# Mutating a minibinder against ribonuclease VapC

The target was the bacterial ribonuclease VapC.

Target sequence: MIVADTSVAVAGFARWHEWHAAARVALREGARLVAHSALETYSVLTRLPPPNRVSGVAVRDYLERSFSDSYLTLRPRDQRLLVPRLVELEVAGGAVYDALIALTAASAGASLLTCDRRARETYQRCGVDAHLLGR

Starting minibinder: NNKNYSPDDQELAKEANELASQFPTPREFVDFAAGQFGLDLEDPDVKKFLDEFMKETPFEKLNALEIMSSLYRKMMKAAKEGKIKLQ

The two are predicted to dock like this:
């Protein structure tokens, strides 16, 4: 199982993105999405400055077309233990959301696909196999 | 228009065809797509993988999207089997 992160989901929407075609092929081939990444994708695309700002309806439609399966979620017990796990992994600040994505993918036995080199470092710290799209 | 193609698939196929038209040979297109998918074209294992992909792929029967999709699937399989390393 392959899980796309927020950077790949954004790239698959954004026609101007340098990895756009590769991201869309990965999504078409059945890459899954973590529920948190769906929320982040919505947030990122609806916050873009004009003229690139995307309507909430357009993001909803994109996510529904691209991810027909249910989103991956962390089990309630693992969610309860998330903060203790972040302390153990020495992950803090903004990186905690990348760790949530990674731990959710790891619990499903998935590897991650990302366009974000900095997020990949956090993913590997969380013990998930993570691969860069692009260079 | 093929009924099996969604509007998103039709748009993606158009984008893949436009991308492919930038390259004079199928090998150059495949090398570009492999780099886009994160393969290191200087890795001898990747070179071997791409050489085999060129030999086994019926390019005359596939459009650019189908070529990219086939490359991606075979790349991910080869990585899982330890034959190549993804970045």
């Amino acid at each position: 199982m392959i899980v796309a992160d927020t950077s790949v989901a954004v790239a698959g929407f954004a026609r101007w993105h340098e990895w756009h075609a590769a991201a869309r092929v990965a999504l078409r081939e059945g890459a899954r999405l973590v529920a948190h990444s769906a929320l982040e994708t919505y947030s990122v695309l609806t916050r873009l400055p004009p003229p690139n700002r995307v309507s909430g309806v357009a993001v909803r439609d994109y996510l529904e077309r691209s991810f027909s399966d249910s989103y991956l979620t962390l089990r309630p017990r693992d969610q309860r233990l998330l903060v203790p796990r972040l302390v153990e992994l020495e992950v803090a600040g903004g990186a905690v959301y990348d760790a949530l994505i990674a731990l959710t993918a790891a619990s499903a036995g998935a590897s991650l696909l990302t366009c974000d080199r900095r997020a990949r470092e956090t993913y590997q710290r969380c013990g998930v196999d993570a691969h860069l799209l692009g260079r | 228009n093929n009924k099996n193609y969604s509007p998103d698939d039709q748009e993606l196929a158009k984008e893949a065809n436009e991308l492919a038209s930038q390259f004079p040979t199928p090998r150059e297109f495949v090398d570009f797509a492999a780099g886009q998918f994160g393969l290191d074209l200087e890795d001898p294992d990747v070179k071997k993988f791409l050489d085999e992909f060129m030999k086994e792929t019926p390019f005359e029967k596939l459009n650019a999207l189908e070529i990219m999709s086939s490359l991606y699937r075979k790349m991910m399989k080869a990585a899982k089997e330890g034959k190549i390393k993804l970045q």

All structures and changes in binding described here were computed, not measured.

## 1. S69K

The first candidate carried S69K in the binder's fourth helix, and predicted binding was weaker. S69 had formed a hydrogen bond with the target's E29. Lysine might have paired with that glutamate, but it only rested against it, while the binder's D8 stopped packing against target R65. A short hydroxyl side chain apparently suited this spot better than a long, positive one.

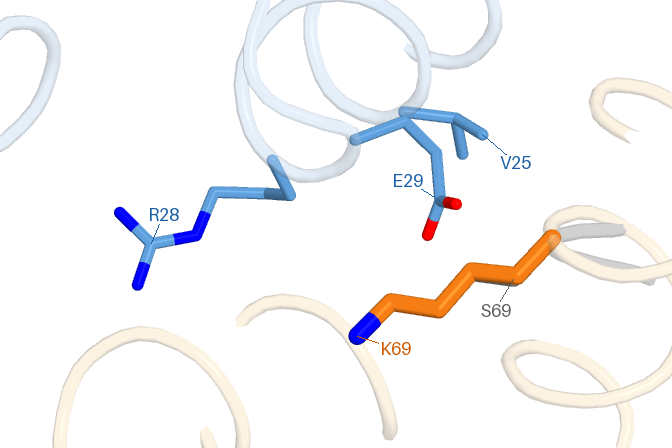
S69K beside target V25, R28 and E29, with the old side chain in gray, the new one in orange and target residues in blue. These views use one predicted model apiece and draw its polar contacts as dashes; the text goes by what most predictions agree on, which may be fewer bonds.

## 2. E15N

E15N, in the first helix, had a large negative predicted effect. The binder's E15 had made a salt bridge with the target's R15 and a hydrogen bond with its H20. Asparagine is shorter and neutral, so it may have been unable to keep either, though the candidate could not be placed reliably on the target.

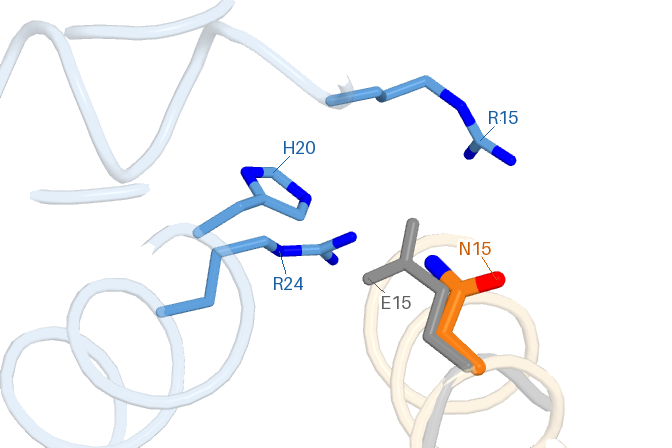
E15N laid onto the earlier design's pose, near target R15, H20 and R24.

## 3. D9G

Predicted binding fell with D9G, also in the first helix. D9 had lain against the target's R28 and formed a salt bridge with it, whereas glycine made no lasting contact. The missing charge pair was the likely cost, and glycine's flexibility may also have loosened the helix.

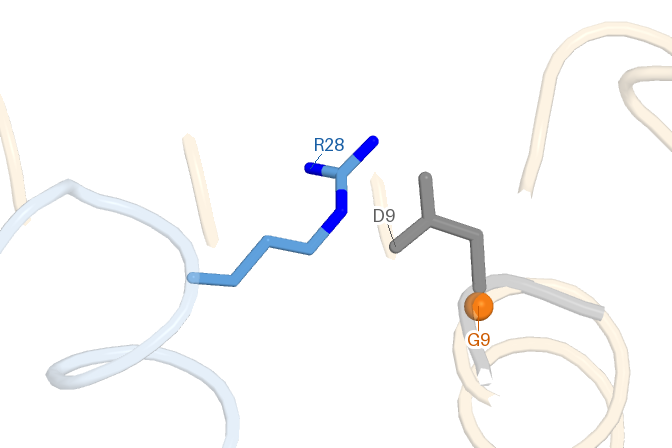
D9G beside target R28.

## 4. D8N

Next door, D8N left predicted binding about the same, and the starting design was kept. D8 had made a backbone hydrogen bond to target R24 and a closely packed salt bridge with target R65. Asparagine only grazed both, and the binder's Q87 lost its backbone hydrogen bond to target R120. The contacts did not explain why these losses cost so little.

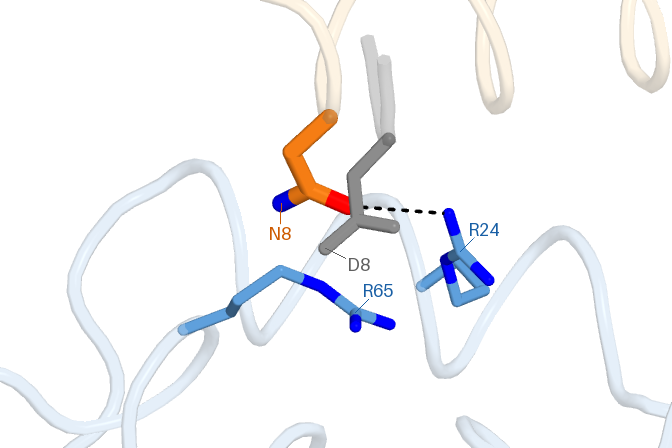
D8N with target R24 and R65.

## 5. E15K

Reversing a charge with E15K had a roughly neutral predicted effect, and the mutation was not kept. The bonds to target R15 and H20 gave way to glancing contact with R15 and A21. The binder's L12 gained packing against target A21, while its Q87 lost the bond to target R120. The new packing may have offered some compensation, but why lysine was tolerated when asparagine was not remained unclear.

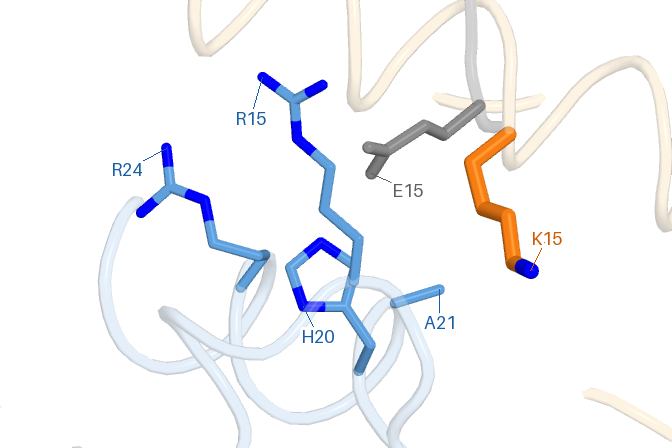
E15K among target R15, H20, A21 and R24.

## 6. E11S and S69W

This candidate combined E11S with S69W, and predicted binding was much weaker. The first mutation removed a glutamate that had packed and paired with target R15. The second put a bulky ring where serine had bonded to target E29. No dependable bound structure emerged, and either mutation, or both, could have been responsible.

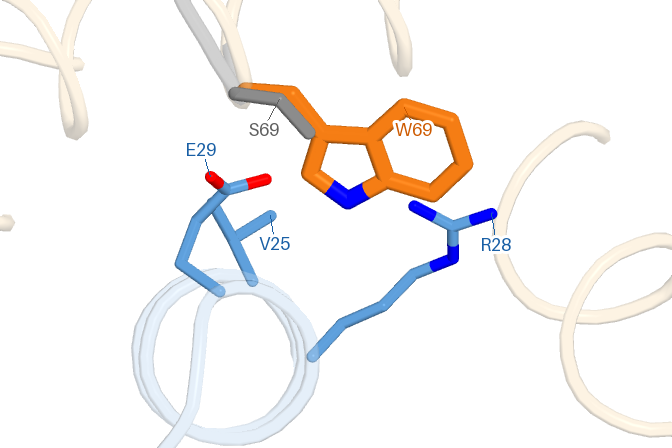
S69W near target V25, R28 and E29.

## 7. E15A

With E15A, the predicted effect was strongly negative, and the binder's placement became uncertain. Alanine's methyl group cannot replace glutamate's bonds to target R15 and H20. Since alanine favors helices, the loss of a long polar side chain seemed a likelier cause than a destabilized helix.

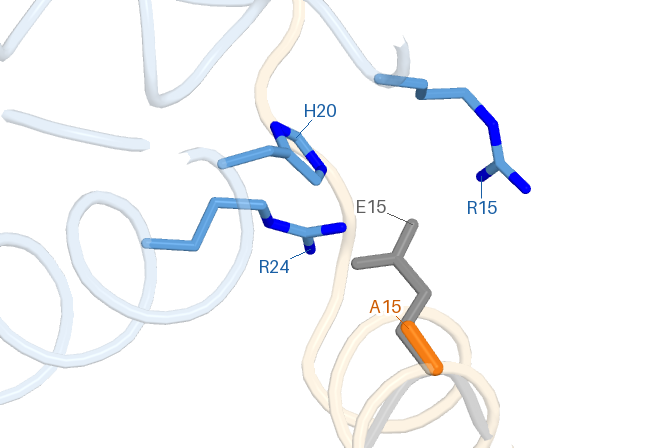
E15A superimposed on the earlier design's pose, with target R15, H20 and R24.

## 8. E15Q

E15Q weakened predicted binding. Glutamine, about the size of glutamate, kept the hydrogen bond to target H20 but lost the salt bridge to target R15. Across the four replacements, long glutamine and lysine fared better than short asparagine and alanine, suggesting that reach mattered. Charge alone could not explain the pattern, because lysine had roughly matched glutamate.

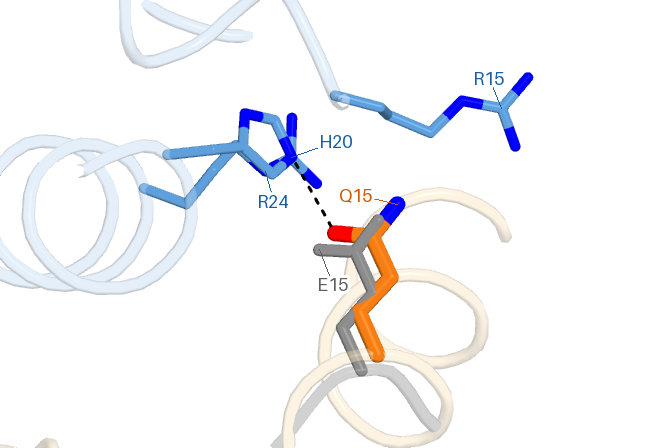
E15Q alongside target R15, H20 and R24.

## 9. G35K

In the second helix, G35K made predicted binding stronger. Glycine had only brushed G134 and R135 at the end of the target chain. K35 formed a backbone-to-backbone hydrogen bond with R135, and the binder's Q87 gained packing against target L132.

Because the new bond used the main chain, lysine may have helped by steadying the local backbone more than by adding charge. This candidate became the best design so far.

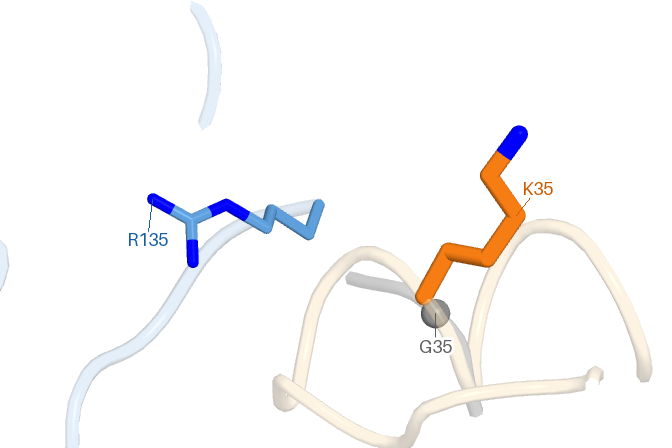
G35K next to target R135.

## 10. M68Y

Added to the G35K design, M68Y in the fourth helix sharply reduced predicted binding. Both methionine and tyrosine sat against the target's A21 and V25, so the contacts gave no clear reason. Perhaps flexible methionine fitted this small hydrophobic patch more comfortably than a rigid ring with a polar tip.

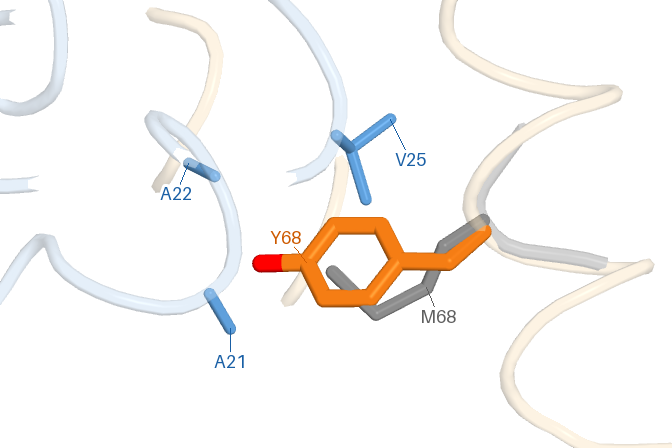
M68Y against target A21, A22 and V25.

## 11. N2V

N2V, in the binder's opening loop, made no appreciable difference to predicted binding and was not carried forward. Neither residue held a steady contact with the target. At the binder's other end, Q87 lost contacts with target L132, G134 and R135, apparently at little cost.

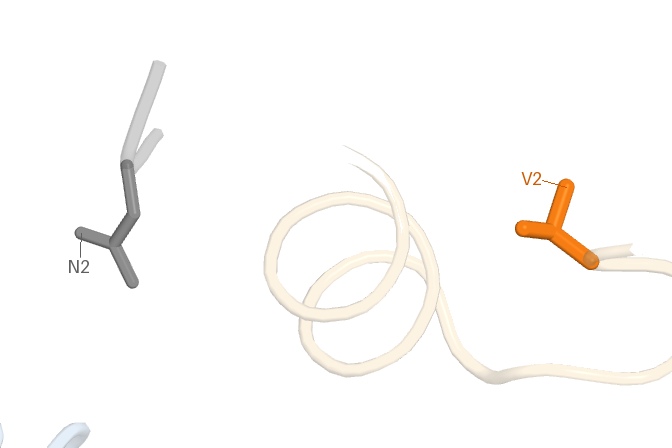
N2V with the old binder laid onto the new pose and no target residue close enough to draw.

## 12. P26K

The predicted effect of P26K, in the second helix, was positive. Neither proline nor lysine engaged the target consistently, so direct contacts did not explain the gain. Replacing proline's constrained backbone may have let the helix settle differently. K26 joined K35 in the best design so far.

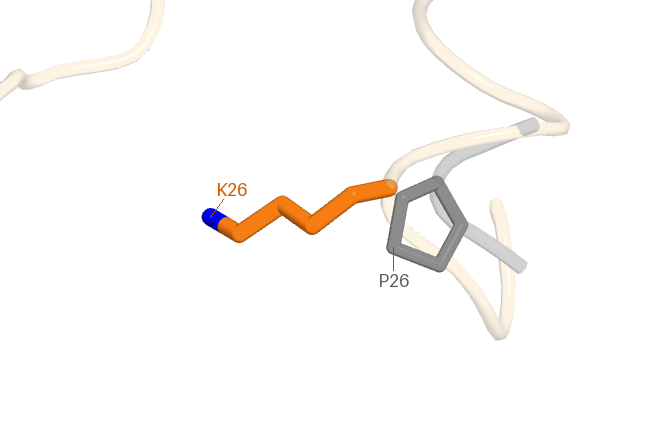
P26K, with no target residue near enough to be shown.

## 13. L65E

L65E, in the fourth helix, gave weaker predicted binding. Leucine had rested against the target's R28. Glutamate kept that contact and added a salt bridge, and the binder's D40 gained packing against target R135.

The extra contacts did not account for the decline. One possibility was that stripping water from a carboxylate cost more than the bridge repaid, especially as R28 already had a partner in the binder's D9.

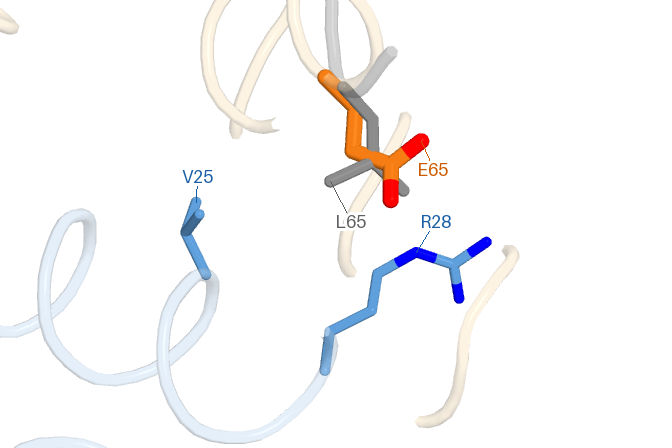
L65E beside target V25 and R28.

## 14. S69D

Predicted binding dropped steeply with S69D, and no reliable pose was found. Serine had hydrogen-bonded to target E29, whereas aspartate would bring a second negative charge to that spot. Repulsion was a plausible cause. Since lysine had also lost ground, the position seemed to favor a small, neutral hydrogen-bond donor.

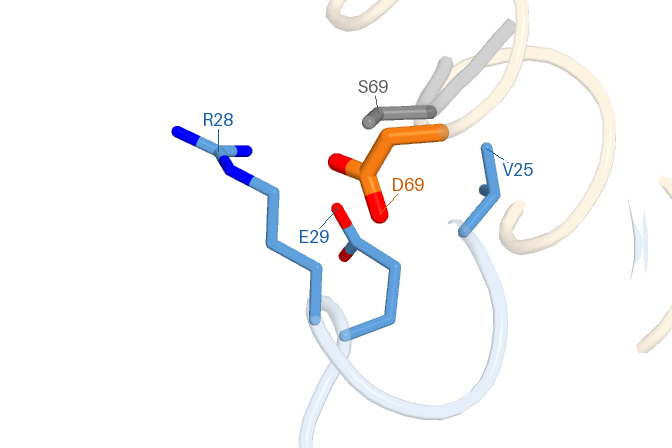
S69D placed on the earlier design's pose, near target V25, R28 and E29.

## 15. L12N

Back in the first helix, L12N had a large negative predicted effect. Leucine had packed against target R24, and with asparagine the binding arrangement was uncertain. Arginine has a hydrocarbon stem as well as a charged tip, and leucine probably covered it better than a small polar amide could.

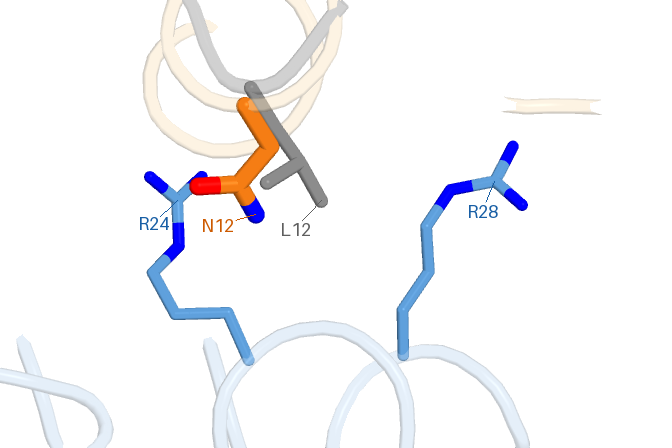
L12N overlaid on the earlier design's pose, with target R24 and R28.

## 16. Q36D

Q36D, in the second helix, left predicted binding much weaker. Like glutamine, aspartate leaned on target W19 and kept a backbone-to-backbone hydrogen bond with target G134, so no lost contact explained the result. A short, charged side chain may have been a poor neighbor for the tryptophan ring and the target's nearby E18.

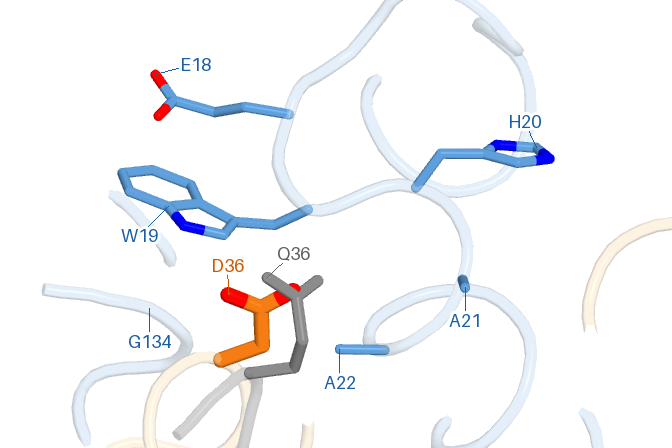
Q36D among target E18, W19, H20, A21, A22 and G134.

## 17. Q87R

At the binder's last residue, the predicted effect of Q87R was strongly negative. Glutamine had packed against target L132 and R135, with a backbone hydrogen bond to target R120. Arginine made a backbone bond to L132 instead and still touched R135, but this brought two positive charges close together. Their repulsion probably contributed to the drop.

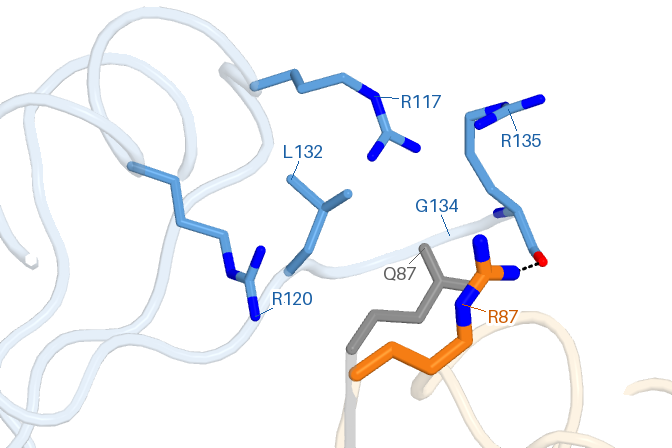
Q87R with target R117, R120, L132, G134 and R135.

## 18. R73L

The candidate with R73L, in the fourth helix, was predicted to bind far more weakly and had no trustworthy pose. R73 had lain along the target's E29 and formed a salt bridge with it. Leucine offered neither the reach nor the charge, which, together with the results at binder position 69, suggested that E29 needed well-placed polar partners.

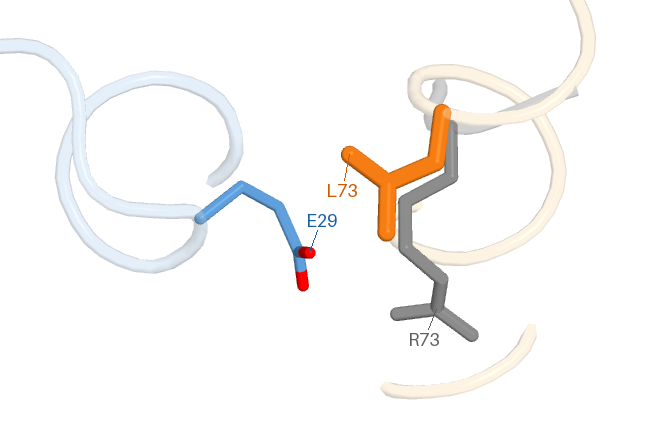
R73L laid onto the earlier design's pose beside target E29.

## 19. D9E and A16L

D9E and A16L came together in the first helix, and predicted binding was stronger. E9 preserved the salt bridge to target R28 with a longer side chain. L16 lightly touched target A21 and V25, where alanine had made no steady contact. Elsewhere, the binder's D8 gained a salt bridge with target R24, and its D40 gained packing against target R135.

Better reach, extra hydrophobic contact or both may have helped, as neither mutation was tried alone. Both were kept.

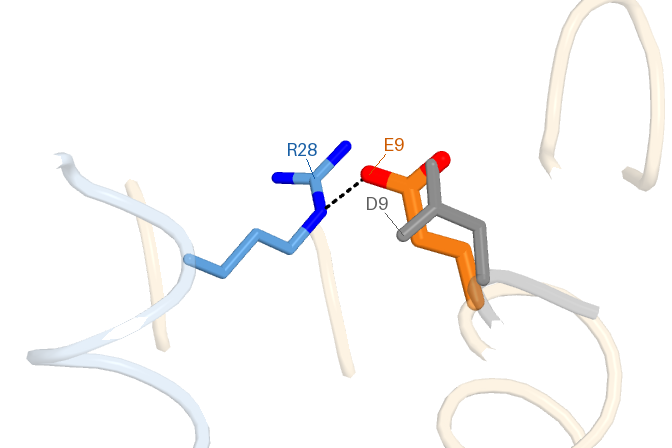
D9E next to target R28.

## The final design

The best design overall was candidate 19, carrying D9E, A16L, P26K and G35K. Its predicted binding was much stronger than that of the starting design, and its interface was modelled with confidence.

Final sequence: NNKNYSPDEQELAKELNELASQFPTKREFVDFAAKQFGLDLEDPDVKKFLDEFMKETPFEKLNALEIMSSLYRKMMKAAKEGKIKLQ

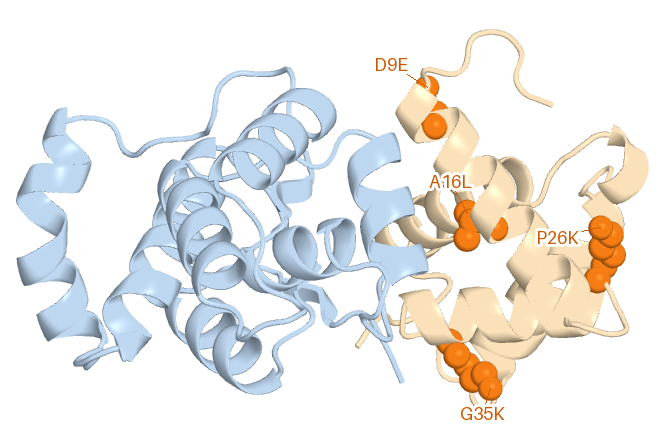
The whole final complex, with the target in pale blue, the binder in pale orange and side chains that differ from the start as orange spheres.

## What VapC wanted from a binder

The predictions favored an acidic first helix facing the target's arginines. The binder's D8 paired with R24 and R65, its E9 with R28, and its E11 and E15 with R15. These charges were not equally important: position 8 tolerated asparagine, and position 15 tolerated lysine but fared badly with short side chains. Leucines at binder positions 12 and 65, lying against target R24 and R28, did better than the polar replacements tried.

The binder's F37, M68 and Y72 covered the hydrophobic patch formed by target A21, A22, V25 and A26, with methionine preferred to tyrosine at position 68. Beside that patch, target E29 was best served by the binder's small hydrogen-bonding S69 and long, positive R73.

The target's tail was held largely through backbone hydrogen bonds from binder positions 35, 36, 38 and 39, along with contacts from Q87. The predictions favored neutral glutamine at binder positions 36 and 87, and lysine over glycine at 35 and over proline at 26, possibly for reasons of backbone shape.

The changes to avoid, as predicted, were putting like charges beside target E29 or R135, placing aspartate against target W19, and trading nonpolar packing for polar groups, even when that added a salt bridge.